Mutational analysis of an antibody Fv against a PemK-like protein

One aspartate, set in an acidic loop of the target PemK-like protein, is met by both chains of the starting antibody Fv. All structures and effects on binding described here are computed, not measured.

Target sequence: MLISFLRKILGGPTEAPTRSGVSKKPAAPRPPAPQPRPPRHLPTRDRGRTIDYAPDLDGDADPGEIVWTWVPYEDDPSQGKDRPVLVVGRDGRTLLGLMLSSQSERDGQRNWLALGAGDWDRTQRPSWIRLDRVLEVDEDGIRREGAILDRDRFNRVAATLRSEYGWA

Starting design: VH: QVQLVQSGAEVKKPGSSVKVSCKASGYSSSLKVSSWVRQAPGQGLEWIGGIDLVFDTTNYNAKFQGRVTITVDKSTTTAYMELSSLRSEDTAVYFCARGRAFGEGVLIVVWGQGTTVTVSS VL: DIQMTQSPSSLSASVGDRVTITCKASQSIFKRLAWYQQKPGKAPKFLIYANIPSKSGVPDRFSGSGSGTDFTLTISSLQPEDFATYFCQQAYDLPATFGQGTKLEIK

Co-folded model of the target and the binder:
């Protein structure tokens, strides 16, 4: 017959003291929200999709916005660094992005495109964008800096994705 | 979409305190800064302070430091602003707002309806 | 603190006019500037950030321009519902600071 009697009997109130008054200091730290999954590299050709310039700074991050996130190294994903990432697409709550680098040796390298400087870097270093690998980034794992790539530079990136990586 | 509904108007005497509440409804993954802004009659807008709900960090305009406390009860999605040692020049409409951090700055996106606080003897 | 100075303080215009309102920052804020509309007795309404209009029902006649220290809000063909006070706000550093406002009145 039933084993369902494991309901704890709630007696009268537990007499643990309730602290009177709300402290002006922060309450005890809450447990952190579940951590977002780390970004994941994929071949850009394998994630081809329609790309349109659609920044949305009063809503969710959308194509044209540059965000910051931790980016794992491809050859050692346990290591990485914070990098700016151009949003180029979205799949639900997963952002699709292309990482930026300020490393000047990227100039002229295959699959990197020069973007120049912008608001994503307060030191105004020139940036290059990596075209051959897209990042899947959890929307909850980004830091928004309010930086937007201008339409003309975004259109150059988009044109290259369409012509060389099979995007629409 | 996030909507903000504030507590009703208050009339206070100088030297007292006021605590204004602001209940948020709806969801946004991006509007994670709760701010307070006031507007004295016929005047411009003045940022009082805010709290980043992701990191639980609070920043105050230095003008109000020591007189203002901003808190958020996340279980009820309600923000509070308490201003103490009230003076007649604290007479204003007090707005709660939601926005986002951008680096070291804040963008305000959604505004509550405002709460009129009148300080008079 | 970053000071925001709007010009003019008030402006009279007719329906159909092109209106410009300027905002000057005391230091470069790049494009980190917001515009708000406020009607009497109402809360401010977010219009534009970084020269990108809000997707929340901002009419096409509203546009922002500028970067660095000098910014402009333009209403290309003024409508009756546009008579309001307009504020700029810098989103570059704390404390958030606003221009003093520009009251747009019907002529």
């Amino acid at each position: 017959m039933l084993i369902s009697f494991l309901r704890k009997i709630l007696g009268g109130p537990t007499e643990a003291p309730t602290r009177s008054g709300v402290s002006k200091k922060p309450a005890a730290p809450r447990p952190p929200a579940p951590q977002p999954r780390p970004p994941r590299h994929l071949p850009t050709r394998d994630r081809g999709r329609t790309i349109d310039y659609a920044p949305d700074l009063d809503g969710d991050a959308d194509p044209g916005e540059i965000v910051w996130t931790w980016v794992p190294y491809e050859d050692d994903p346990s290591q990485g660094k914070d990098r700016p990432v151009l949003v180029v697409g979205r799949d639900g709550r997963t952002l699709l992005g292309l990482m930026l680098s300020s490393q000047s040796e990227r100039d002229g390298q295959r699959n990197w495109l020069a973007l120049g400087a912008g608001d994503w870097d307060r030191t105004q270093r020139p940036s290059w964008i990596r075209l051959d690998r897209v990042l899947e980034v959890d929307e909850d794992g980004i830091r928004r800096e309010g930086a937007i790539l201008d339409r003309d530079r975004f259109n150059r990136v988009a044109a290259t994705l369409r012509s060389e990586y099979g995007w629409a | 979409q996030v909507q903000l509904v504030q507590s009703g108007a208050e009339v206070k005497k100088p030297g007292s305190s006021v605590k204004v509440s602001c209940k948020a409804s709806g969801y946004s993954s991006s509007l994670k800064v709760s701010s307070w802004v006031r507007q004295a009659p016929g005047q411009g807008l003045e940022w009082i302070g805010g709290i980043d709900l992701v990191f639980d960090t609070t920043n105050y305009n230095a003008k109000f430091q020591g007189r203002v406390t901003i808190t958020v009860d996340k279980s009820t999605t309600t923000a509070y602003m308490e201003l103490s040692s009230l003076r007649s020049e604290d007479t204003a409409v007090y707005f709660c707002a939601r926005g986002r951090a951008f680096g070291e700055g804040v963008l305000i996106v959604v505004w509550g309806q405002g709460t009129t606080v009148t300080v008079s003897s | 603190d970053i000071q925001m100075t709007q010009s003019p303080s008030s402006l009279s215009a007719s329906v159909g006019d092109r209106v410009t309102i300027t905002c000057k920052a005391s230091q470069s804020i790049f494009k980190r500037l917001a515009w708000y509309q406020q009607k009497p007795g109402k809360a401010p309404k977010f219009l534009i950030y970084a020269n990108i209009p809000s997707k929340s029902g901002v009419p096409d006649r509203f546009s922002g321009s500028g970067s660095g220290t000098d910014f402009t809000l333009t209403i290309s063909s003024l409508q009756p519902e546009d008579f309001a006070t307009y504020f700029c706000q810098q989103a570059y550093d704390l404390p958030a600071t606003f221009g003093q406002g520009t009251k747009l009145e019907i002529k």

Numbering is sequential along each chain. Antibody residues are marked heavy-chain or light-chain; unmarked residues belong to the target.

Step 1. Light-chain Lys55Tyr replaces a CDR-L2 lysine that hydrogen-bonds to the Ala54 backbone and rests against Asp56. The mutation is expected to reduce affinity greatly. No reliable complex emerges; a flexible cation probably suits this acidic loop better than a ring.

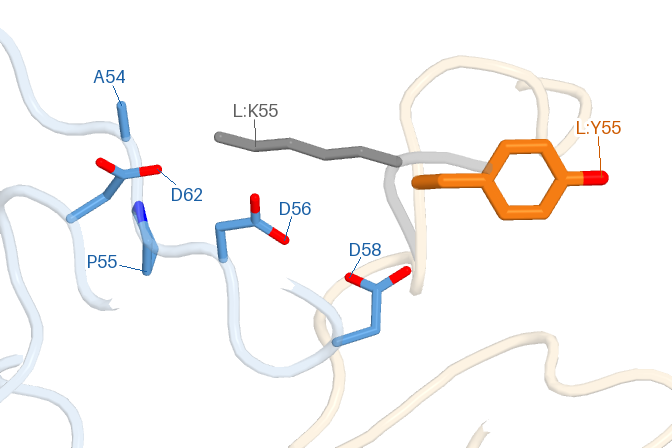
Light-chain Lys55Tyr near Ala54 and Asp56, with the old side chain gray, the new orange and target residues blue. Throughout, dashed lines are the polar contacts of just the one model drawn; the text follows the consensus of the predictions, so the two can differ.

Step 2. Heavy-chain Leu31Phe and light-chain Phe30Val/Tyr92Pro alter residues that respectively graze Asp58, cover Asp119 and Gln124, and hydrogen-bond to Arg122. The variant comes out behind in the prediction. Its placement is uncertain, though proline cannot reproduce tyrosine's hydroxyl or broad surface.

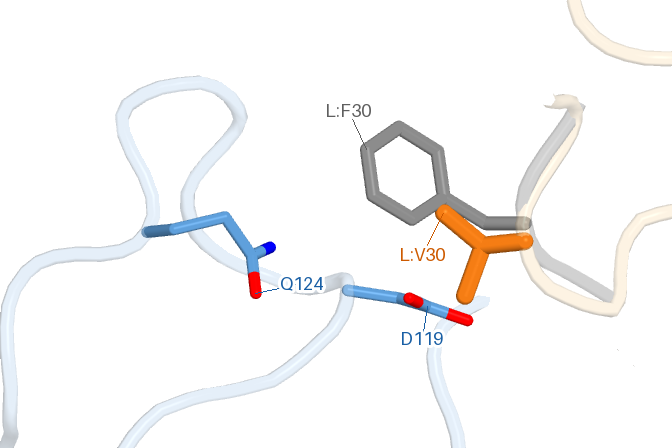
Light-chain Phe30Val beside Asp119 and Gln124.

Step 3. Heavy-chain Ser30Pro/Leu107Glu changes residues that bond to the Gly59 backbone and brush Leu57, while light-chain Tyr49Pro/Ile52Pro replaces side chains lying against Leu57 and Ile148. Predicted affinity falls sharply. No dependable pose results; three prolines may distort the binding loops.

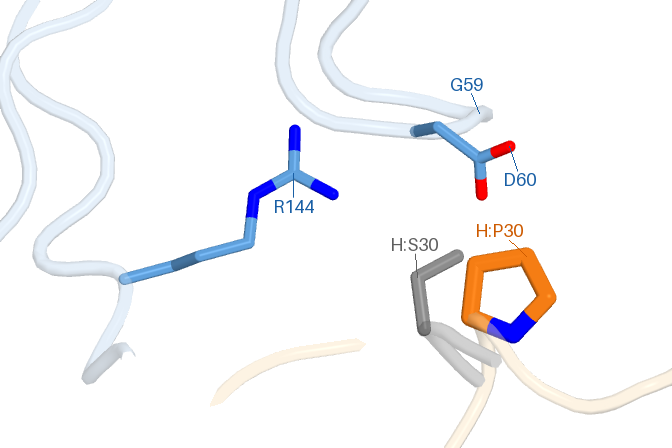
Heavy-chain Ser30Pro beside Gly59 and Asp60.

Step 4. Light-chain Phe30Arg exchanges the CDR-L1 ring covering Asp119 and Gln124. It is expected to reduce affinity. In a shifted pose, the arginine pairs with Asp119 and bonds to the Arg122 backbone, apparently a poor trade for nonpolar packing.

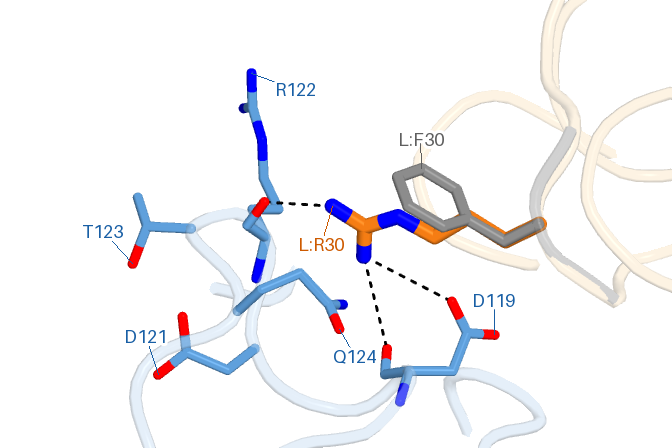
Light-chain Phe30Arg with Asp119, Arg122 and Gln124.

Step 5. Light-chain Tyr92Arg replaces the CDR-L3 tyrosine that lies against Arg122 and hydrogen-bonds to it. The prediction puts it behind. The pose moves and the new arginine finds no stable partner, plausibly because Arg122 repels it.

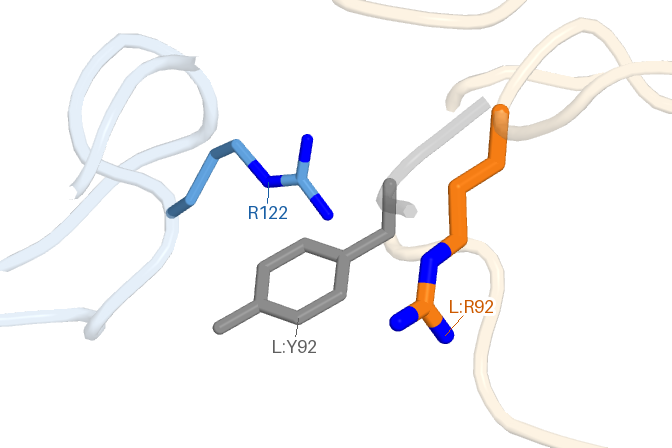
Light-chain Tyr92Arg and Arg122.

Step 6. Light-chain Phe30Leu/Lys31Ser/Ile52Tyr alters the ring over Asp119 and Gln124, a lysine grazing Asp119, and an isoleucine against Ile148. The combination comes out far ahead in the prediction and becomes the working design. Leucine and tyrosine retain their predecessors' packing partners, and the serine backbone bonds to Asp119. As the pose shifts, heavy-chain Ala101 pairs backbone to backbone with Glu145. Better overall seating may explain the gain, but no mutation is isolated.

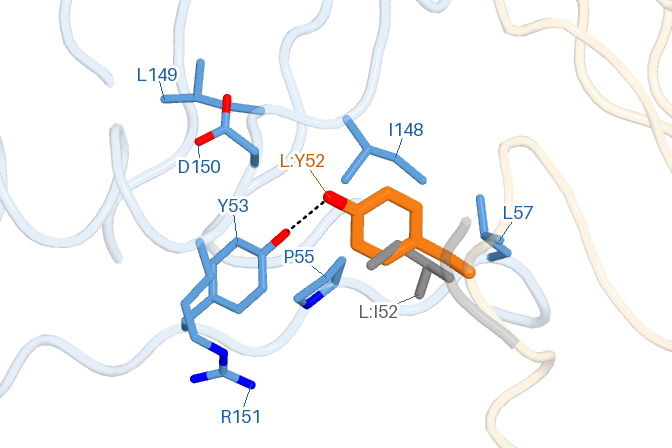
Light-chain Ile52Tyr among Tyr53, Leu57 and Ile148.

Step 7. Heavy-chain Ser28Thr/Phe55Tyr changes residues bonding to Asp60 and covering Arg143 and Arg144; light-chain Arg32Lys changes one bonding to the Asp119 backbone near Arg122. Predicted affinity is essentially unchanged, and the working design stays. The lysine gains a salt bridge to Glu145 and the tyrosine moves to Arg30 and Pro31, perhaps offsetting lost CDR-H1 bonds to Asp60.

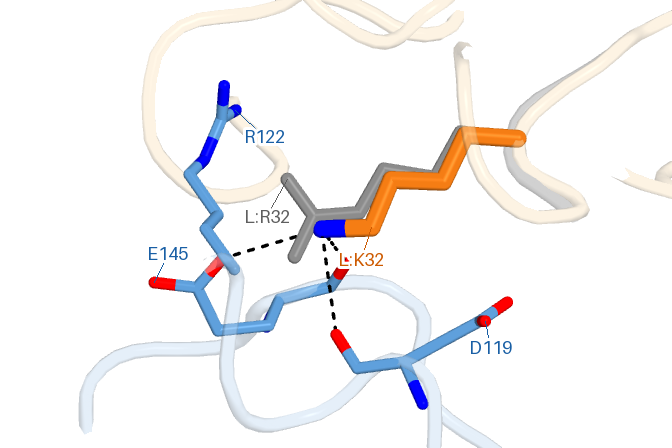
Light-chain Arg32Lys with Asp119, Arg122 and Glu145.

Step 8. Heavy-chain Ser28Asn/Val33Gln/Phe102Tyr alters residues that bond to Asp60, graze Arg19, and cover Glu145 and Gly146; light-chain Asp93Gln alters one brushing Arg122. Together they are expected to reduce affinity markedly. The tyrosine still packs, but neither glutamine holds a contact, and CDR-H1 loses bonds to Gly59 and Asp60, a possible cause.

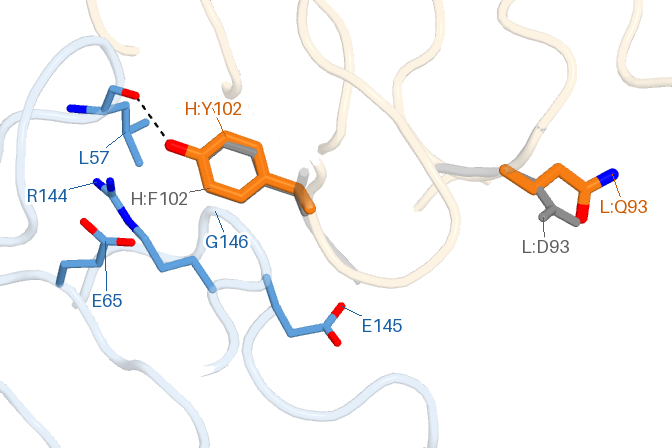
Heavy-chain Phe102Tyr and light-chain Asp93Gln, with Arg144, Glu145 and Gly146.

Step 9. Heavy-chain Lys32Arg/Phe55Tyr/Phe102Tyr replaces a lysine grazing Asp140 and two rings spanning Arg143 to Gly146; light-chain Arg32Lys again changes the Asp119 backbone partner. This set is expected to enhance affinity and is carried forward. The pose adjusts: the new arginine bonds to the Ile142 and Arg143 backbones, heavy-chain Tyr102 to Glu145, and the new lysine to the Asp119 and Gly146 backbones. These bonds probably help, although their shares cannot be separated.

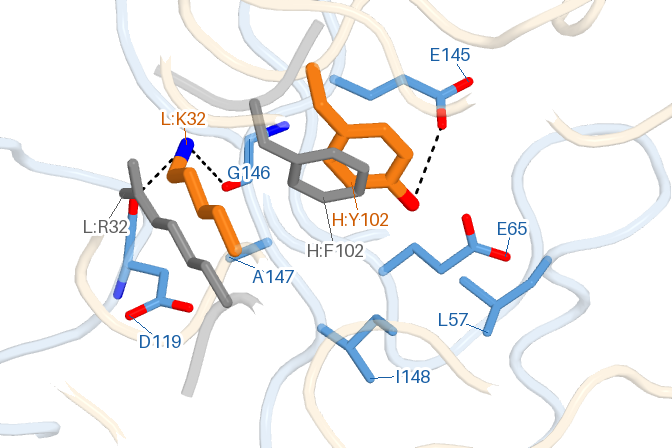
Heavy-chain Phe102Tyr and light-chain Arg32Lys around Asp119, Glu145 and Gly146.

Step 10. Light-chain Lys32Tyr replaces that lysine bridging Asp119 and Gly146. It comes out ahead in the prediction and joins the working design. The tyrosine keeps the Asp119 backbone bond and lies against both residues, while light-chain Tyr49 bonds to Gly146 in the shifted pose. Glycine, lacking a side chain, likely leaves a flat surface suited to a ring.

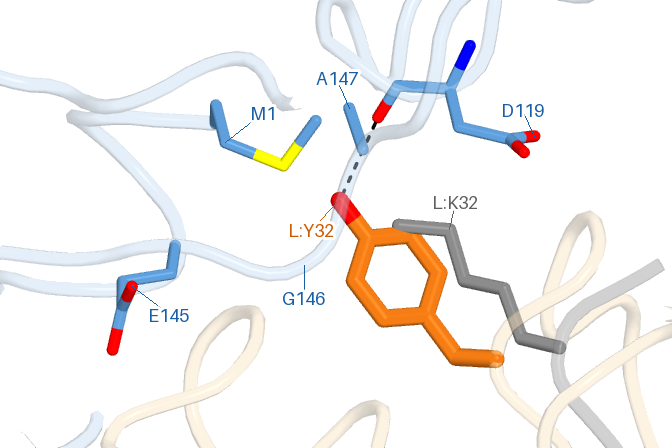
Light-chain Lys32Tyr with Asp119 and Gly146.

Step 11. Heavy-chain Arg100Lys/Tyr102Ala accompanies light-chain Tyr49Leu. The CDR-H3 arginine bonds to the Asp56, Leu57 and Gly59 backbones and pairs with Glu65 and Glu145; the heavy-chain ring covers Glu145 and Gly146, the light-chain ring Leu57, Gly146 and Ile148. Predicted affinity drops steeply. Lysine preserves both salt bridges, so the cost may lie in diminished packing and lost hydrogen bonds, including those from CDR-H1 to Asp60.

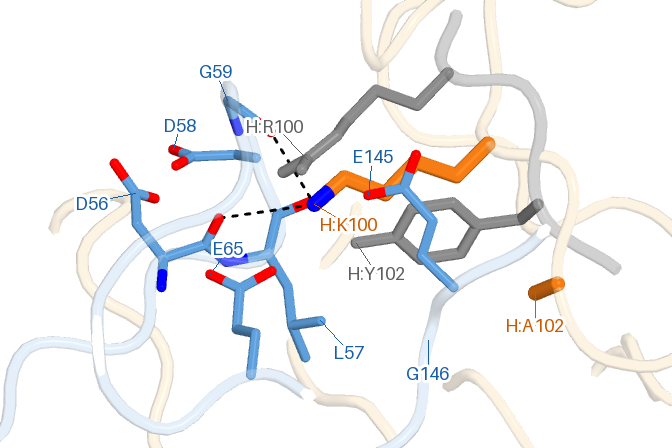
Heavy-chain Arg100Lys/Tyr102Ala with Leu57, Glu65 and Glu145.

Step 12. Heavy-chain Ser29Arg/Arg32Tyr/Glu104Phe changes the respective partners of Asp60 and Glu139, the Ile142 and Arg143 backbones, and Arg122; light-chain Tyr52Met replaces a ring contacting Tyr53, Leu57 and Ile148. The variant falls far behind in the prediction. The new arginine forms salt bridges but approaches Arg93, the tyrosine has no steady partner, and methionine only skims the surface. Charge pairing seemingly cannot compensate for the lost fit.

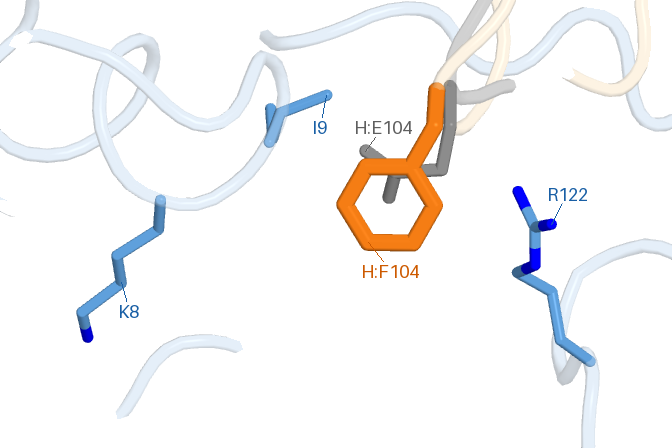
Heavy-chain Glu104Phe with Lys8, Ile9 and Arg122.

Step 13. Heavy-chain Arg100Ile/Glu104Trp replaces the arginine paired with Glu65 and Glu145 and the glutamate against Arg122; light-chain Ser54Lys replaces a serine bonded to Asp58. A large reduction in affinity is expected. Tryptophan still meets Arg122, but isoleucine offers only packing and lysine holds no contact. Losing polar anchors probably matters.

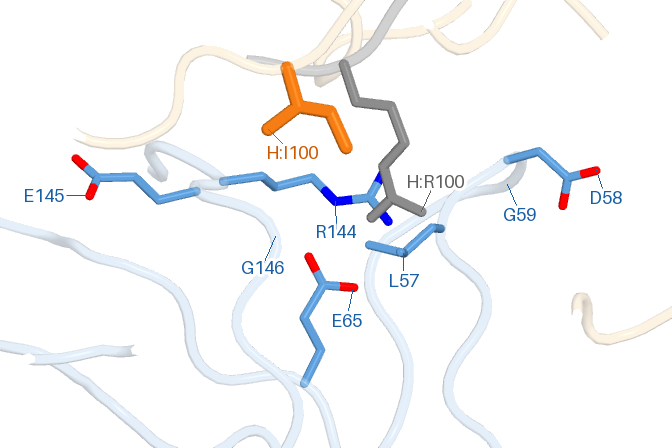
Heavy-chain Arg100Ile with Glu65, Arg144 and Glu145.

Step 14. Heavy-chain Tyr27Lys/Ser28Arg/Tyr102Phe alters hydrogen-bond partners of Arg93 and Asp60 and the ring over Glu145 and Gly146; light-chain Ser54Asn alters the serine at Asp58. The prediction places this variant far behind. Phenylalanine keeps the packing, but the other new residues make little contact, and heavy-chain Ser29 loses its bonds to Asp60 and Glu139. Long cationic side chains may unseat CDR-H1.

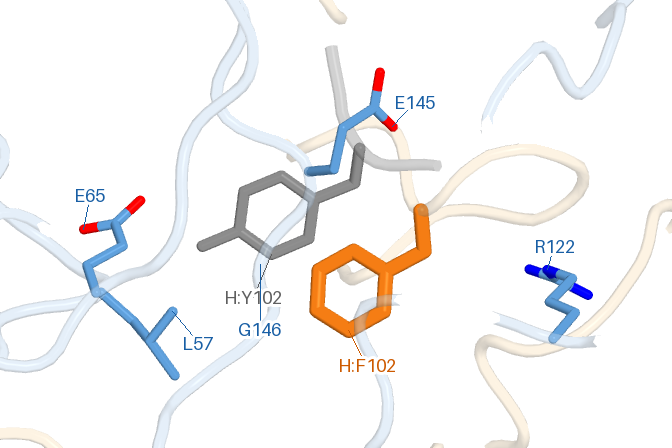
Heavy-chain Tyr102Phe with Arg122, Glu145 and Gly146.

The best design is that of step 10, far ahead of the start in the prediction. It carries heavy-chain Lys32Arg/Phe55Tyr/Phe102Tyr and light-chain Phe30Leu/Lys31Ser/Arg32Tyr/Ile52Tyr.

Final design: VH: QVQLVQSGAEVKKPGSSVKVSCKASGYSSSLRVSSWVRQAPGQGLEWIGGIDLVYDTTNYNAKFQGRVTITVDKSTTTAYMELSSLRSEDTAVYFCARGRAYGEGVLIVVWGQGTTVTVSS VL: DIQMTQSPSSLSASVGDRVTITCKASQSILSYLAWYQQKPGKAPKFLIYANYPSKSGVPDRFSGSGSGTDFTLTISSLQPEDFATYFCQQAYDLPATFGQGTKLEIK

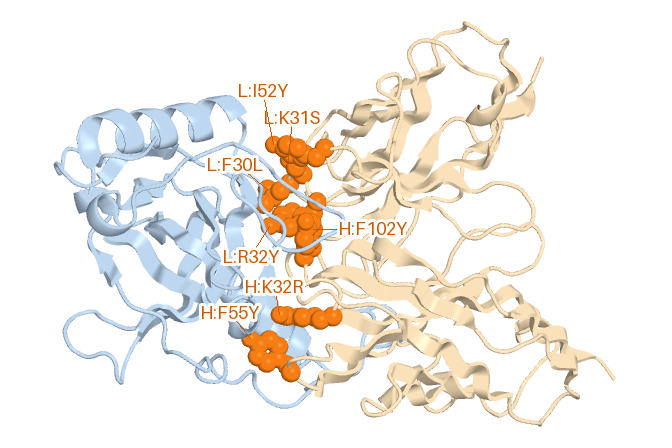
The final complex, with the target pale blue, the binder pale orange and side chains differing from the start as orange spheres.

Along the acidic loop, the predictions favor precise polar contacts: serines at heavy-chain 28 to 30 for Asp60 and light-chain 54 for Asp58, light-chain Lys55 beside Asp56, and heavy-chain Arg100 linking the loop to Glu65 and Glu145. Along the Ile142 to Ile148 stretch and at Leu57, they favor heavy-chain Arg32 for backbone bonds and aromatic rings at heavy-chain 55 and 102 and light-chain 32, 49 and 52. Near Asp119 and Arg122, they favor a nonpolar residue at light-chain 30 and tyrosine at light-chain 92, and disfavor arginine at either. They also disfavor tyrosine at light-chain 55 and, on the weaker evidence of combined mutations, prolines at contact positions, longer replacements for the serines, and removal of the rings.